The patch of the twitching motility protein PilT from Salinisphaera that this nanobody covered was built from helices and their adjoining loops, with leucine and valine side chains lying among charged and polar ones.

The target sequence: MIIVDTNVIVAGLITHNPAAPTARLLDAVVSGQVRPLLSAALLDEYRAALLRPKIRKLHGLGEAQIDELLARIVHHAMWREPAASGSSAPDKGDNHLWDMLYAEPAATLVTGDLRLLDTPPFEARVVRVQDYDPDPH

The starting nanobody: QVQLVESGGGLVQSGDSLRLSCTASGRTIGLYSVGWYRQAPGKRRELVADISPDGSTNYADSVKGRFTISRDNTKDTVYLQMNSLKPEDTAVYYCNAKHRYVSADYWGKGTQVTVSS

Structure prediction before any mutation:
Amino acid sequence: MIIVDTNVIVAGLITHNPAAPTARLLDAVVSGQVRPLLSAALLDEYRAALLRPKIRKLHGLGEAQIDELLARIVHHAMWREPAASGSSAPDKGDNHLWDMLYAEPAATLVTGDLRLLDTPPFEARVVRVQDYDPDPH
Amino acid sequence: QVQLVESGGGLVQSGDSLRLSCTASGRTIGLYSVGWYRQAPGKRRELVADISPDGSTNYADSVKGRFTISRDNTKDTVYLQMNSLKPEDTAVYYCNAKHRYVSADYWGKGTQVTVSS
């Protein structure tokens, strides 16, 4: 089970290198080879980040096309709406990721954010994209 | 939006070479399949060559061995090297980009290639 942080989705969509780890994970998530955990909070964060003006300039896609991409991710996702855990992430805006990890302790959070990598809650698995194996078989 | 600009067309003699370029505005060409199409007067637009994001190529039979498609994603540019040009290659050449994940399909305005006998 995997939770994909917003910065990984953004990096995968704007990269010039389709072989980059972020692009490969985005391919796997869009195709359904990997089925991520999602919540309303995380999906809203994806949408807001992808529609920021500076990010839109990098990928060149409009609002309808971004909604099309997100619908493909949602189609394969496993939905979770965790209760508040009472634990605080280094940034309050990431508390919903901690809540997800408490609800699904076996999940791995994949992120490029060093603060999340350095301070995982309890013994949660928080890794960089290049350290995640989308198909351990 | 992605905008595509073709360049490198011109008038050449039979047997000459040309290199066409298709440059995308924006920095996301790496997730696009890019194709070169051509249209001669009175004919349908036809695929010449295409290249996928992973670098896989496909060629029309009429150009195999003479044309080579390549991409440089760091420059957001796709090239068509056209060798051993024939009068039959005379056409307007168009660049087309199709996004890997979404319904995003863009066309350039075209560049004229004229091959005299």
């Amino acid at each position: 089970m995997i939770i994909v942080d917003t910065n990984v989705i953004v990096a995968g969509l704007i990269t010039h290198n389709p072989a980059a780890p972020t692009a490969r994970l985005l391919d796997a998530v869009v195709s359904g080879q990997v089925r991520p955990l999602l919540s309303a909070a995380l999906l809203d964060e994806y949408r807001a980040a992808l529609l920021r003006p500076k990010i839109r300039k990098l990928h060149g896609l409009g609002e309808a096309q971004i909604d099309e991409l997100l619908a493909r991710i949602v189609h394969h996702a496993m939905w979770r709406e965790p209760a508040a855990s009472g634990s605080s992430a280094p940034d309050k805006g990431d508390n919903h990721l901690w809540d997800m990890l408490y609800a699904e302790p076996a999940a791995t959070l994949v992120t490029g954010d060093l603060r999340l990598l350095d301070t995982p809650p309890f013994e949660a698995r928080v890794v960089r994209v290049q350290d995640y194996d989308p198909d351990p078989h | 939006q992605v905008q595509l600009v073709e360049s490198g067309g011109g008038l050449v003699q039979s047997g000459d070479s040309l290199r066409l370029s298709c440059t995308a505005s924006g920095r996301t060409i790496g997730l696009y399949s890019v194709g070169w199409y051509r249209q001669a007067p009175g004919k349908r637009r036809e695929l010449v060559a295409d290249i996928s994001p992973d670098g896989s190529t496909n060629y029309a039979d009429s150009v195999k061995g003479r044309f080579t498609i390549s991409r440089d994603n760091t420059k957001d540019t796709v090239y068509l090297q056209m060798n051993s040009l024939k009068p039959e290659d005379t056409a307007v050449y168009y660049c087309n980009a199709k996004h890997r994940y979404v319904s995003a399909d863009y066309w350039g305005k075209g560049t004229q290639v004229t091959v005299s006998s």

All structures and effects on binding described here were computed, and none was tested at the bench. Residues are numbered sequentially along each chain, without an antibody scheme.

At the start, CDR3 lay against the helices, its Tyr101 and Val102 sharing a hydrophobic surface flanked by the target's Asp27 and Glu68. In CDR1, Leu31 rested on target Leu13, while CDR2's Pro53 met target Pro18, and framework residues Asn73 and Asp76 hydrogen-bonded to target His16. Each mutant was made from the running best, initially this design, and compared with it.

With H99T+S103T in CDR3, the modelled interface deteriorated sharply. His99 had leaned on target Leu61, and Ser103 had hydrogen-bonded to target Gln65 and Glu68. Two β-branched residues might have strained the loop, but the mutant had no reliable pose, and neither mutation could be singled out.

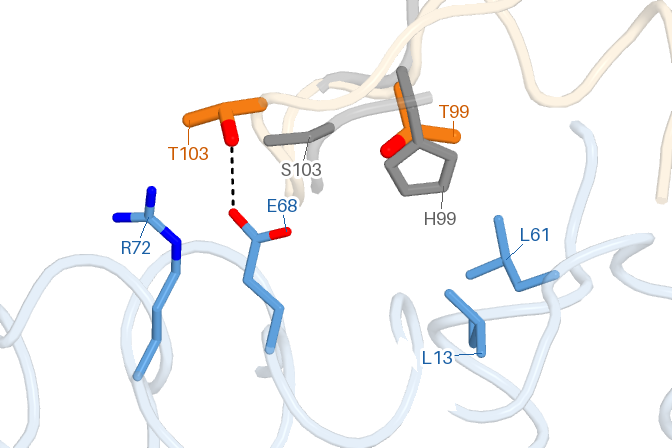
H99T+S103T near target Leu13, Leu61, Glu68 and Arg72, with old side chains in gray, new ones in orange and target residues in blue. Only one of the repeated predictions is pictured each time, with dashes for its possible hydrogen bonds; the text follows the consensus of the predictions, so the two can differ.

H99S left the modelled interface about the same and was not kept. Serine only grazed target Leu61, and contacts shifted elsewhere, including a new backbone hydrogen bond between binder Val2 and target Gly60. The histidine's packing therefore seemed replaceable.

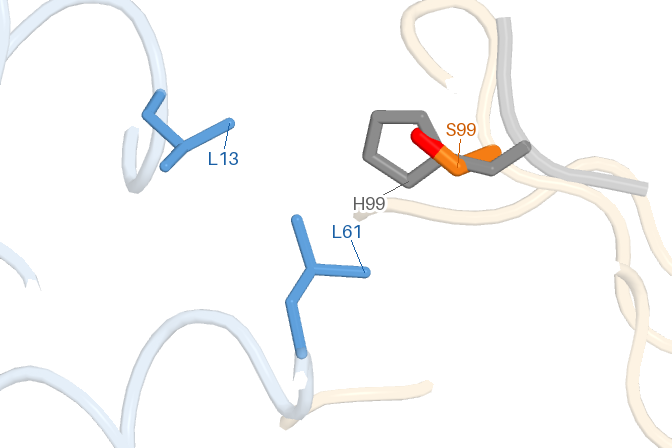
H99S beside target Leu13 and Leu61.

Y101E made the modelled interface deteriorate. The tyrosine had covered target Leu26, Val30 and Leu69 and hydrogen-bonded to Asp27. Glutamate kept the backbone bond to target Arg72 but lost Val30 and put a negative charge beside Asp27, probably turning an attraction into a repulsion.

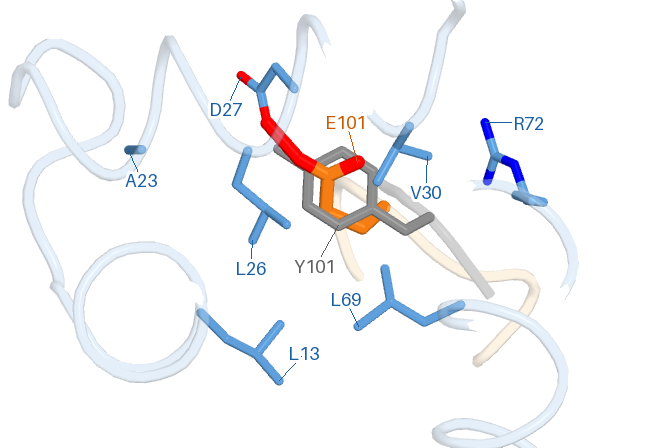
Y101E among target Leu26, Asp27, Val30, Leu69 and Arg72.

After H99L, the modelled interface deteriorated severely, and the nanobody could not be placed with confidence. Leucine would seem a natural partner for target Leu61, which His99 had touched. Since serine was tolerated, leucine's shape or lack of polarity may have upset the loop, though the contacts did not settle this.

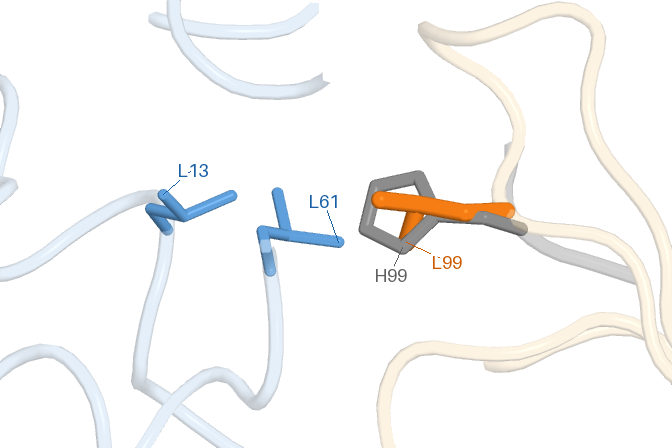
H99L with target Leu13 and Leu61.

T28D, in CDR1, made no appreciable difference to the modelled interface. Threonine had only brushed the target, whereas aspartate lay against target His16 and hydrogen-bonded to it. Binder Arg100 meanwhile lost its packing against target Asp27, perhaps offsetting the gain, and the mutation was dropped.

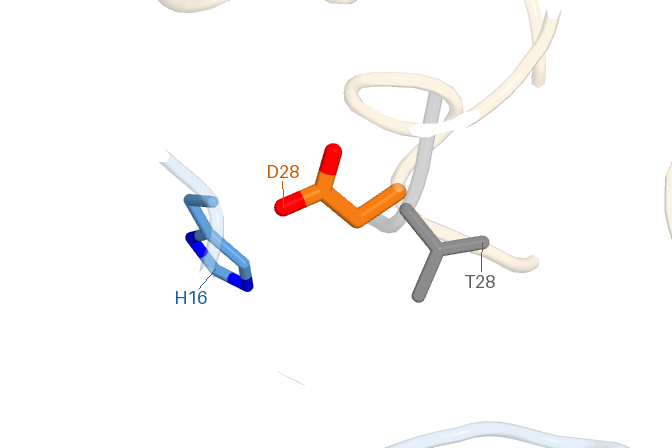
T28D next to target His16, with the old binder superposed on the new pose.

G30E+Y101R caused a large deterioration in the modelled interface, leaving no trustworthy pose. CDR1's Gly30 had sat just within reach of target His16 and Pro18. Arginine at binder position 101 could in principle pair with target Asp27, but it may have suited the surrounding hydrophobic residues poorly, or the glutamate may have crowded the target loop.

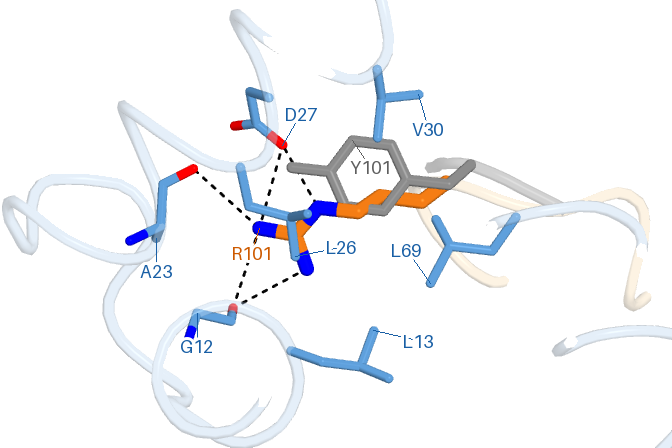
Y101R amid target Leu13, Leu26, Asp27, Val30 and Leu69.

With R27N+V102Y, the modelled interface again deteriorated heavily. CDR1's Arg27 had scarcely reached target Leu58, while Val102 had nestled among target Leu61, Gln65, Glu68 and Leu69. Tyrosine was plausibly too big for that space, although two mutations and an uncertain pose left the cause open.

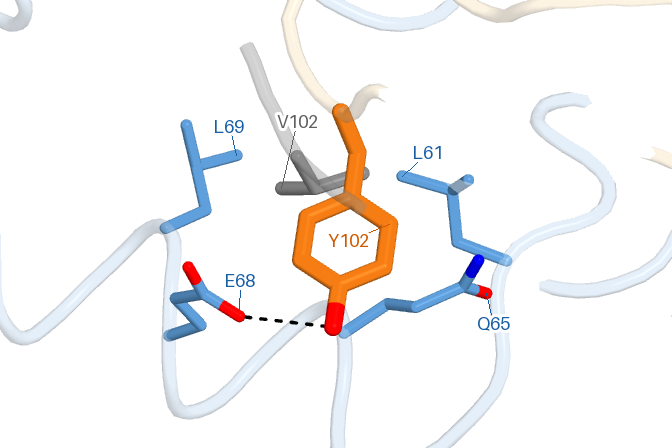
V102Y among target Leu61, Gln65, Glu68 and Leu69.

V102K led the modelled interface to deteriorate, and no dependable pose emerged. Target Glu68 offered a possible partner for lysine, but the valine had also sat against two target leucines, where a long, charged side chain was probably costly to bury.

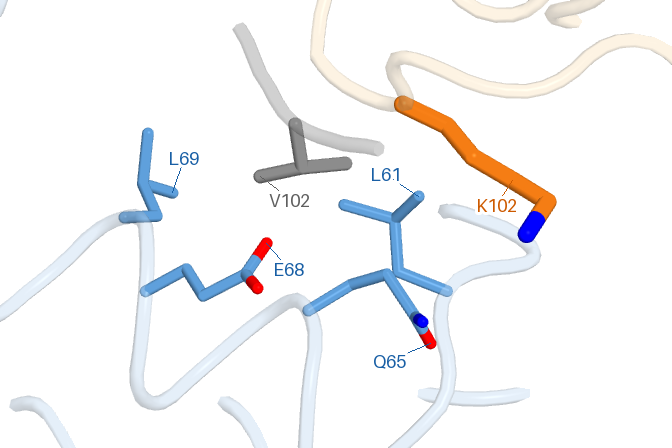
V102K facing target Leu61, Gln65, Glu68 and Leu69.

When Y101T was tried, the modelled interface deteriorated. Of the tyrosine's contacts, only the backbone hydrogen bond to target Arg72 survived. Threonine brought no charge, so the loss of the ring's packing and of the bond to target Asp27 appeared damaging in itself.

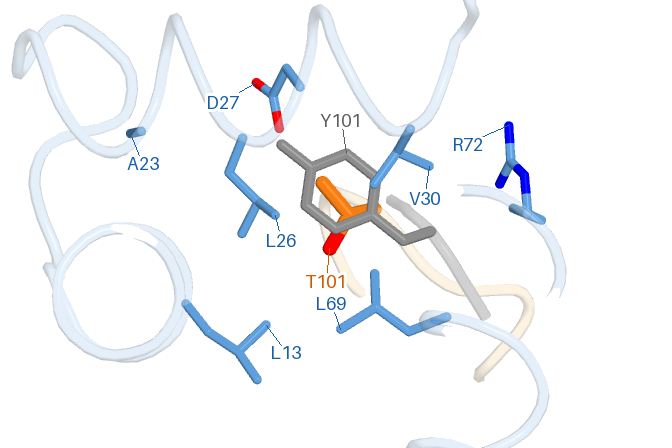
Y101T with target Leu26, Asp27, Val30, Leu69 and Arg72.

R100L+Y101I made the modelled interface deteriorate greatly, with no convincing placement of the nanobody. The pair removed both Arg100's salt bridge and Tyr101's hydrogen bond to target Asp27. Aliphatic side chains can supply neither, which likely left that carboxylate unsatisfied.

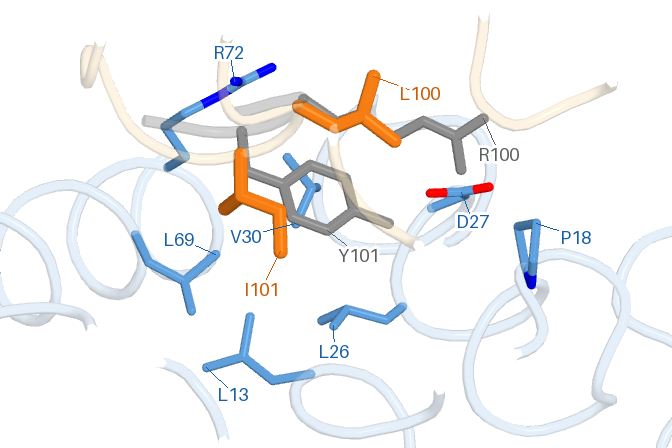
R100L+Y101I, superposed on the earlier pose, near target Pro18, Leu26, Asp27, Val30 and Leu69.

For T28Y+V102I, the modelled interface deteriorated steeply and the pose became uncertain. Isoleucine's extra carbon might have overfilled the valine's site by target Leu61 and Leu69. Equally, tyrosine might not have fitted where Thr28 had skimmed target Leu13, Ile14, His16 and Leu58.

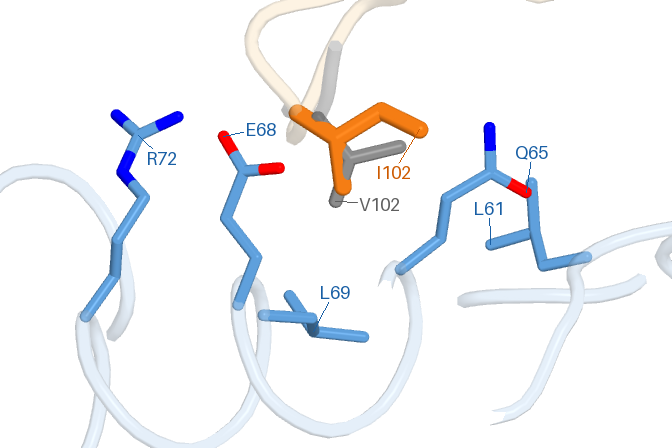
V102I beside target Leu61, Gln65, Glu68, Leu69 and Arg72.

R100K improved the modelled interface, and this mutant replaced the starting design as the running best. Lysine preserved the salt bridge to target Asp27 without the arginine's packing there. The gains came in CDR1, where Thr28 settled against target Ile14 and made a backbone-to-backbone hydrogen bond with target Leu58, and Tyr32 bonded to the backbone of target His59. The slimmer cation may have let the nanobody seat itself differently.

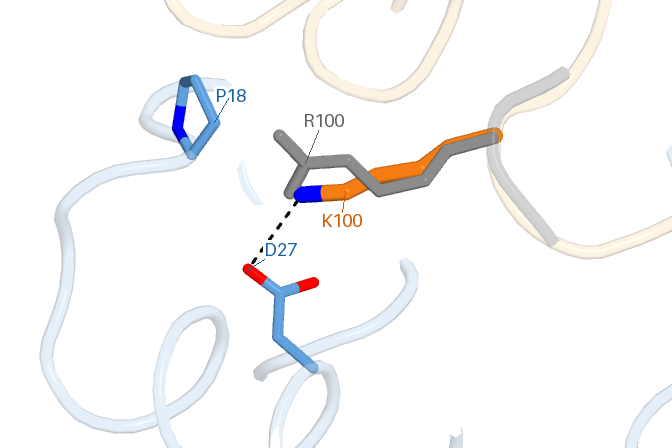
R100K with target Pro18 and Asp27.

With G26S+P53F, the modelled interface was essentially unchanged, and neither mutation was retained. In CDR1, Ser26 hydrogen-bonded to the backbone of target Leu58, where glycine had hardly touched the neighbouring Lys57. In CDR2, however, Phe53 gave up most of the proline's contact with target Pro18. Binder Arg27 also traded target Lys57 for His16, so gains and losses apparently cancelled.

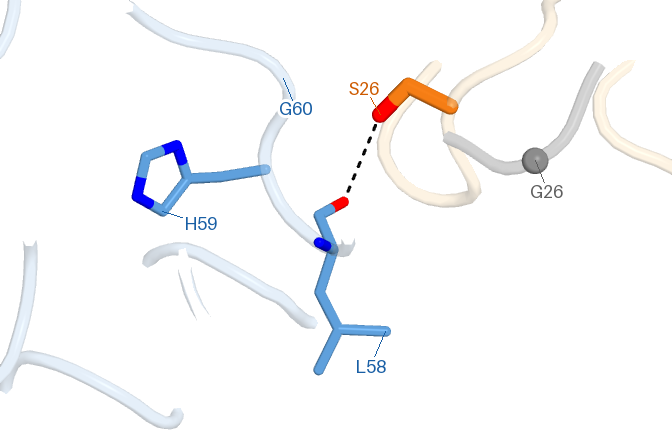
G26S by target Leu58, His59 and Gly60, with the old binder superposed on the new pose.

The CDR1 pair R27T+L31N improved the modelled interface and joined R100K in the running best. Arg27 had lain along target Lys57 and bonded to its backbone, whereas Thr27 bonded to the backbone of target His59. Asn31 exchanged leucine's packing against target Leu13 and Pro18 for a hydrogen bond to the Leu13 backbone. Short polar side chains may suit the exposed main chain near these helix ends, but a few other contacts were lost, and neither mutation was tested alone.

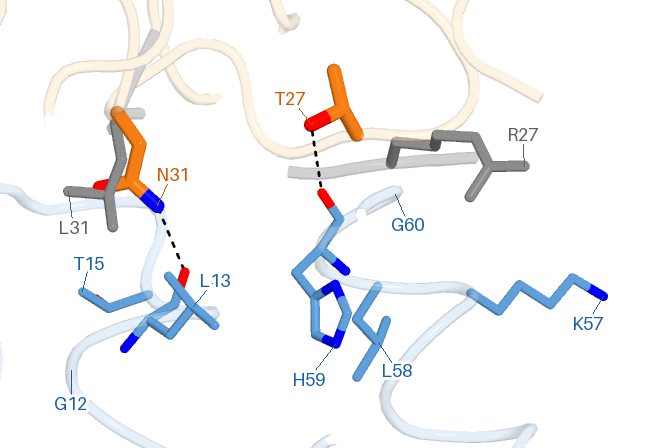
R27T+L31N alongside target Gly12, Leu13, Lys57, Leu58 and His59.

On adding G26D, the modelled interface improved further, and the mutation was carried forward. Like the glycine, aspartate made only glancing contact with the target. Around it, binder Thr27 moved its hydrogen bond to the backbone of target Lys57, Thr28 regained target Ile14, and Asn31 added a bond to the backbone of target Gly12. A less flexible CDR1, or longer-range attraction to target Lys57, could have been responsible.

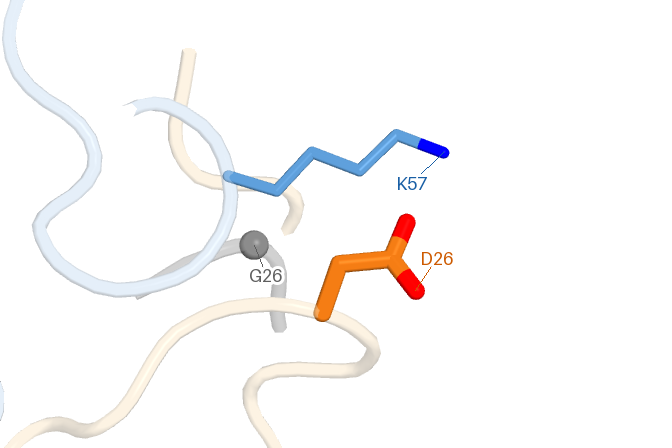
G26D near target Lys57.

G30H caused the modelled interface to deteriorate. Histidine touched more than glycine had, lying against target Thr15, His16 and Pro18 and bonding to the Thr15 backbone. Yet binder Asn31 lost its bond to target Gly12, Pro53 its packing against target Pro18, and Asn73 its bond to the backbone of target His16. The added bulk seemed to displace more useful contacts.

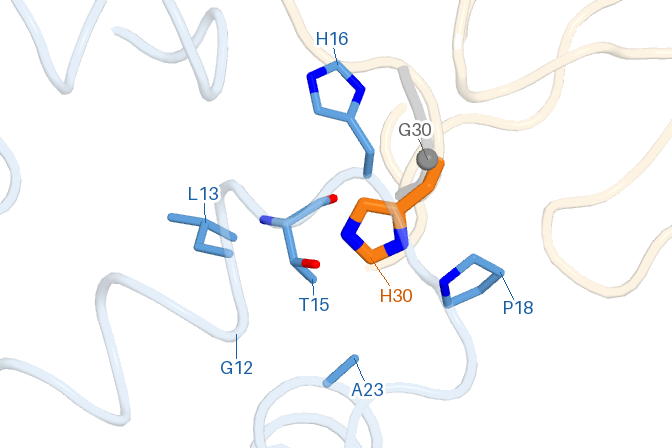
G30H among target Gly12, Leu13, Thr15, His16 and Pro18.

When Y101E was repeated on the current running best, the modelled interface deteriorated drastically. Glutamate still reached target Val30, Leu69 and Arg72, but it lost the tyrosine's packing against target Leu13 and Leu26 and its hydrogen bonds to both the side chain and backbone of Asp27. Like charges again sat close together, and the tyrosine's wider role in this background may explain the heavier penalty.

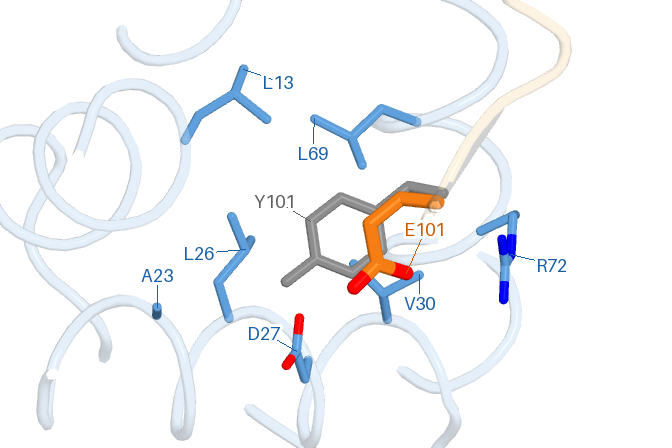
Y101E surrounded by target Leu13, Leu26, Asp27, Val30, Leu69 and Arg72.

The best design overall was G26D+R27T+L31N+R100K, whose modelled interface was greatly improved over the start and was predicted with confidence.

Its sequence: QVQLVESGGGLVQSGDSLRLSCTASDTTIGNYSVGWYRQAPGKRRELVADISPDGSTNYADSVKGRFTISRDNTKDTVYLQMNSLKPEDTAVYYCNAKHKYVSADYWGKGTQVTVSS

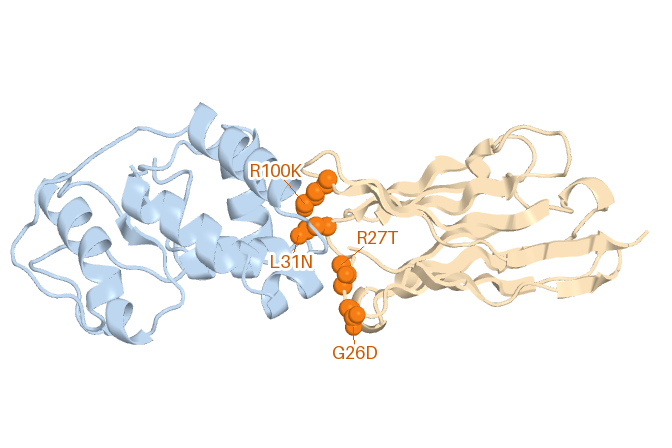
The whole final complex, with the target in pale blue, the binder in pale orange and the side chains of G26D+R27T+L31N+R100K as orange spheres.

Taken together, the predictions favored a binder anchored through CDR3. Tyrosine at 101 covered the target's Leu13, Leu26, Val30 and Leu69 while hydrogen-bonding to Asp27. Beside it belonged a cation at 100 for that same aspartate, with lysine preferred to arginine, a compact valine at 102 against target Leu61 and Leu69, and a serine at 103 bonding to target Glu68, though that serine was never varied alone. In CDR1, the models favored aspartate at 26 and short polar residues at 27, 28 and 31 that bonded to the target's backbone at Gly12 to Ile14 and at Lys57 and Leu58, while framework Asn73 and Asp76 held target His16. They disfavored an acidic or small residue at binder position 101, lysine at 102, leucine at 99 and histidine at 30, and every paired change that enlarged Val102 also fared badly.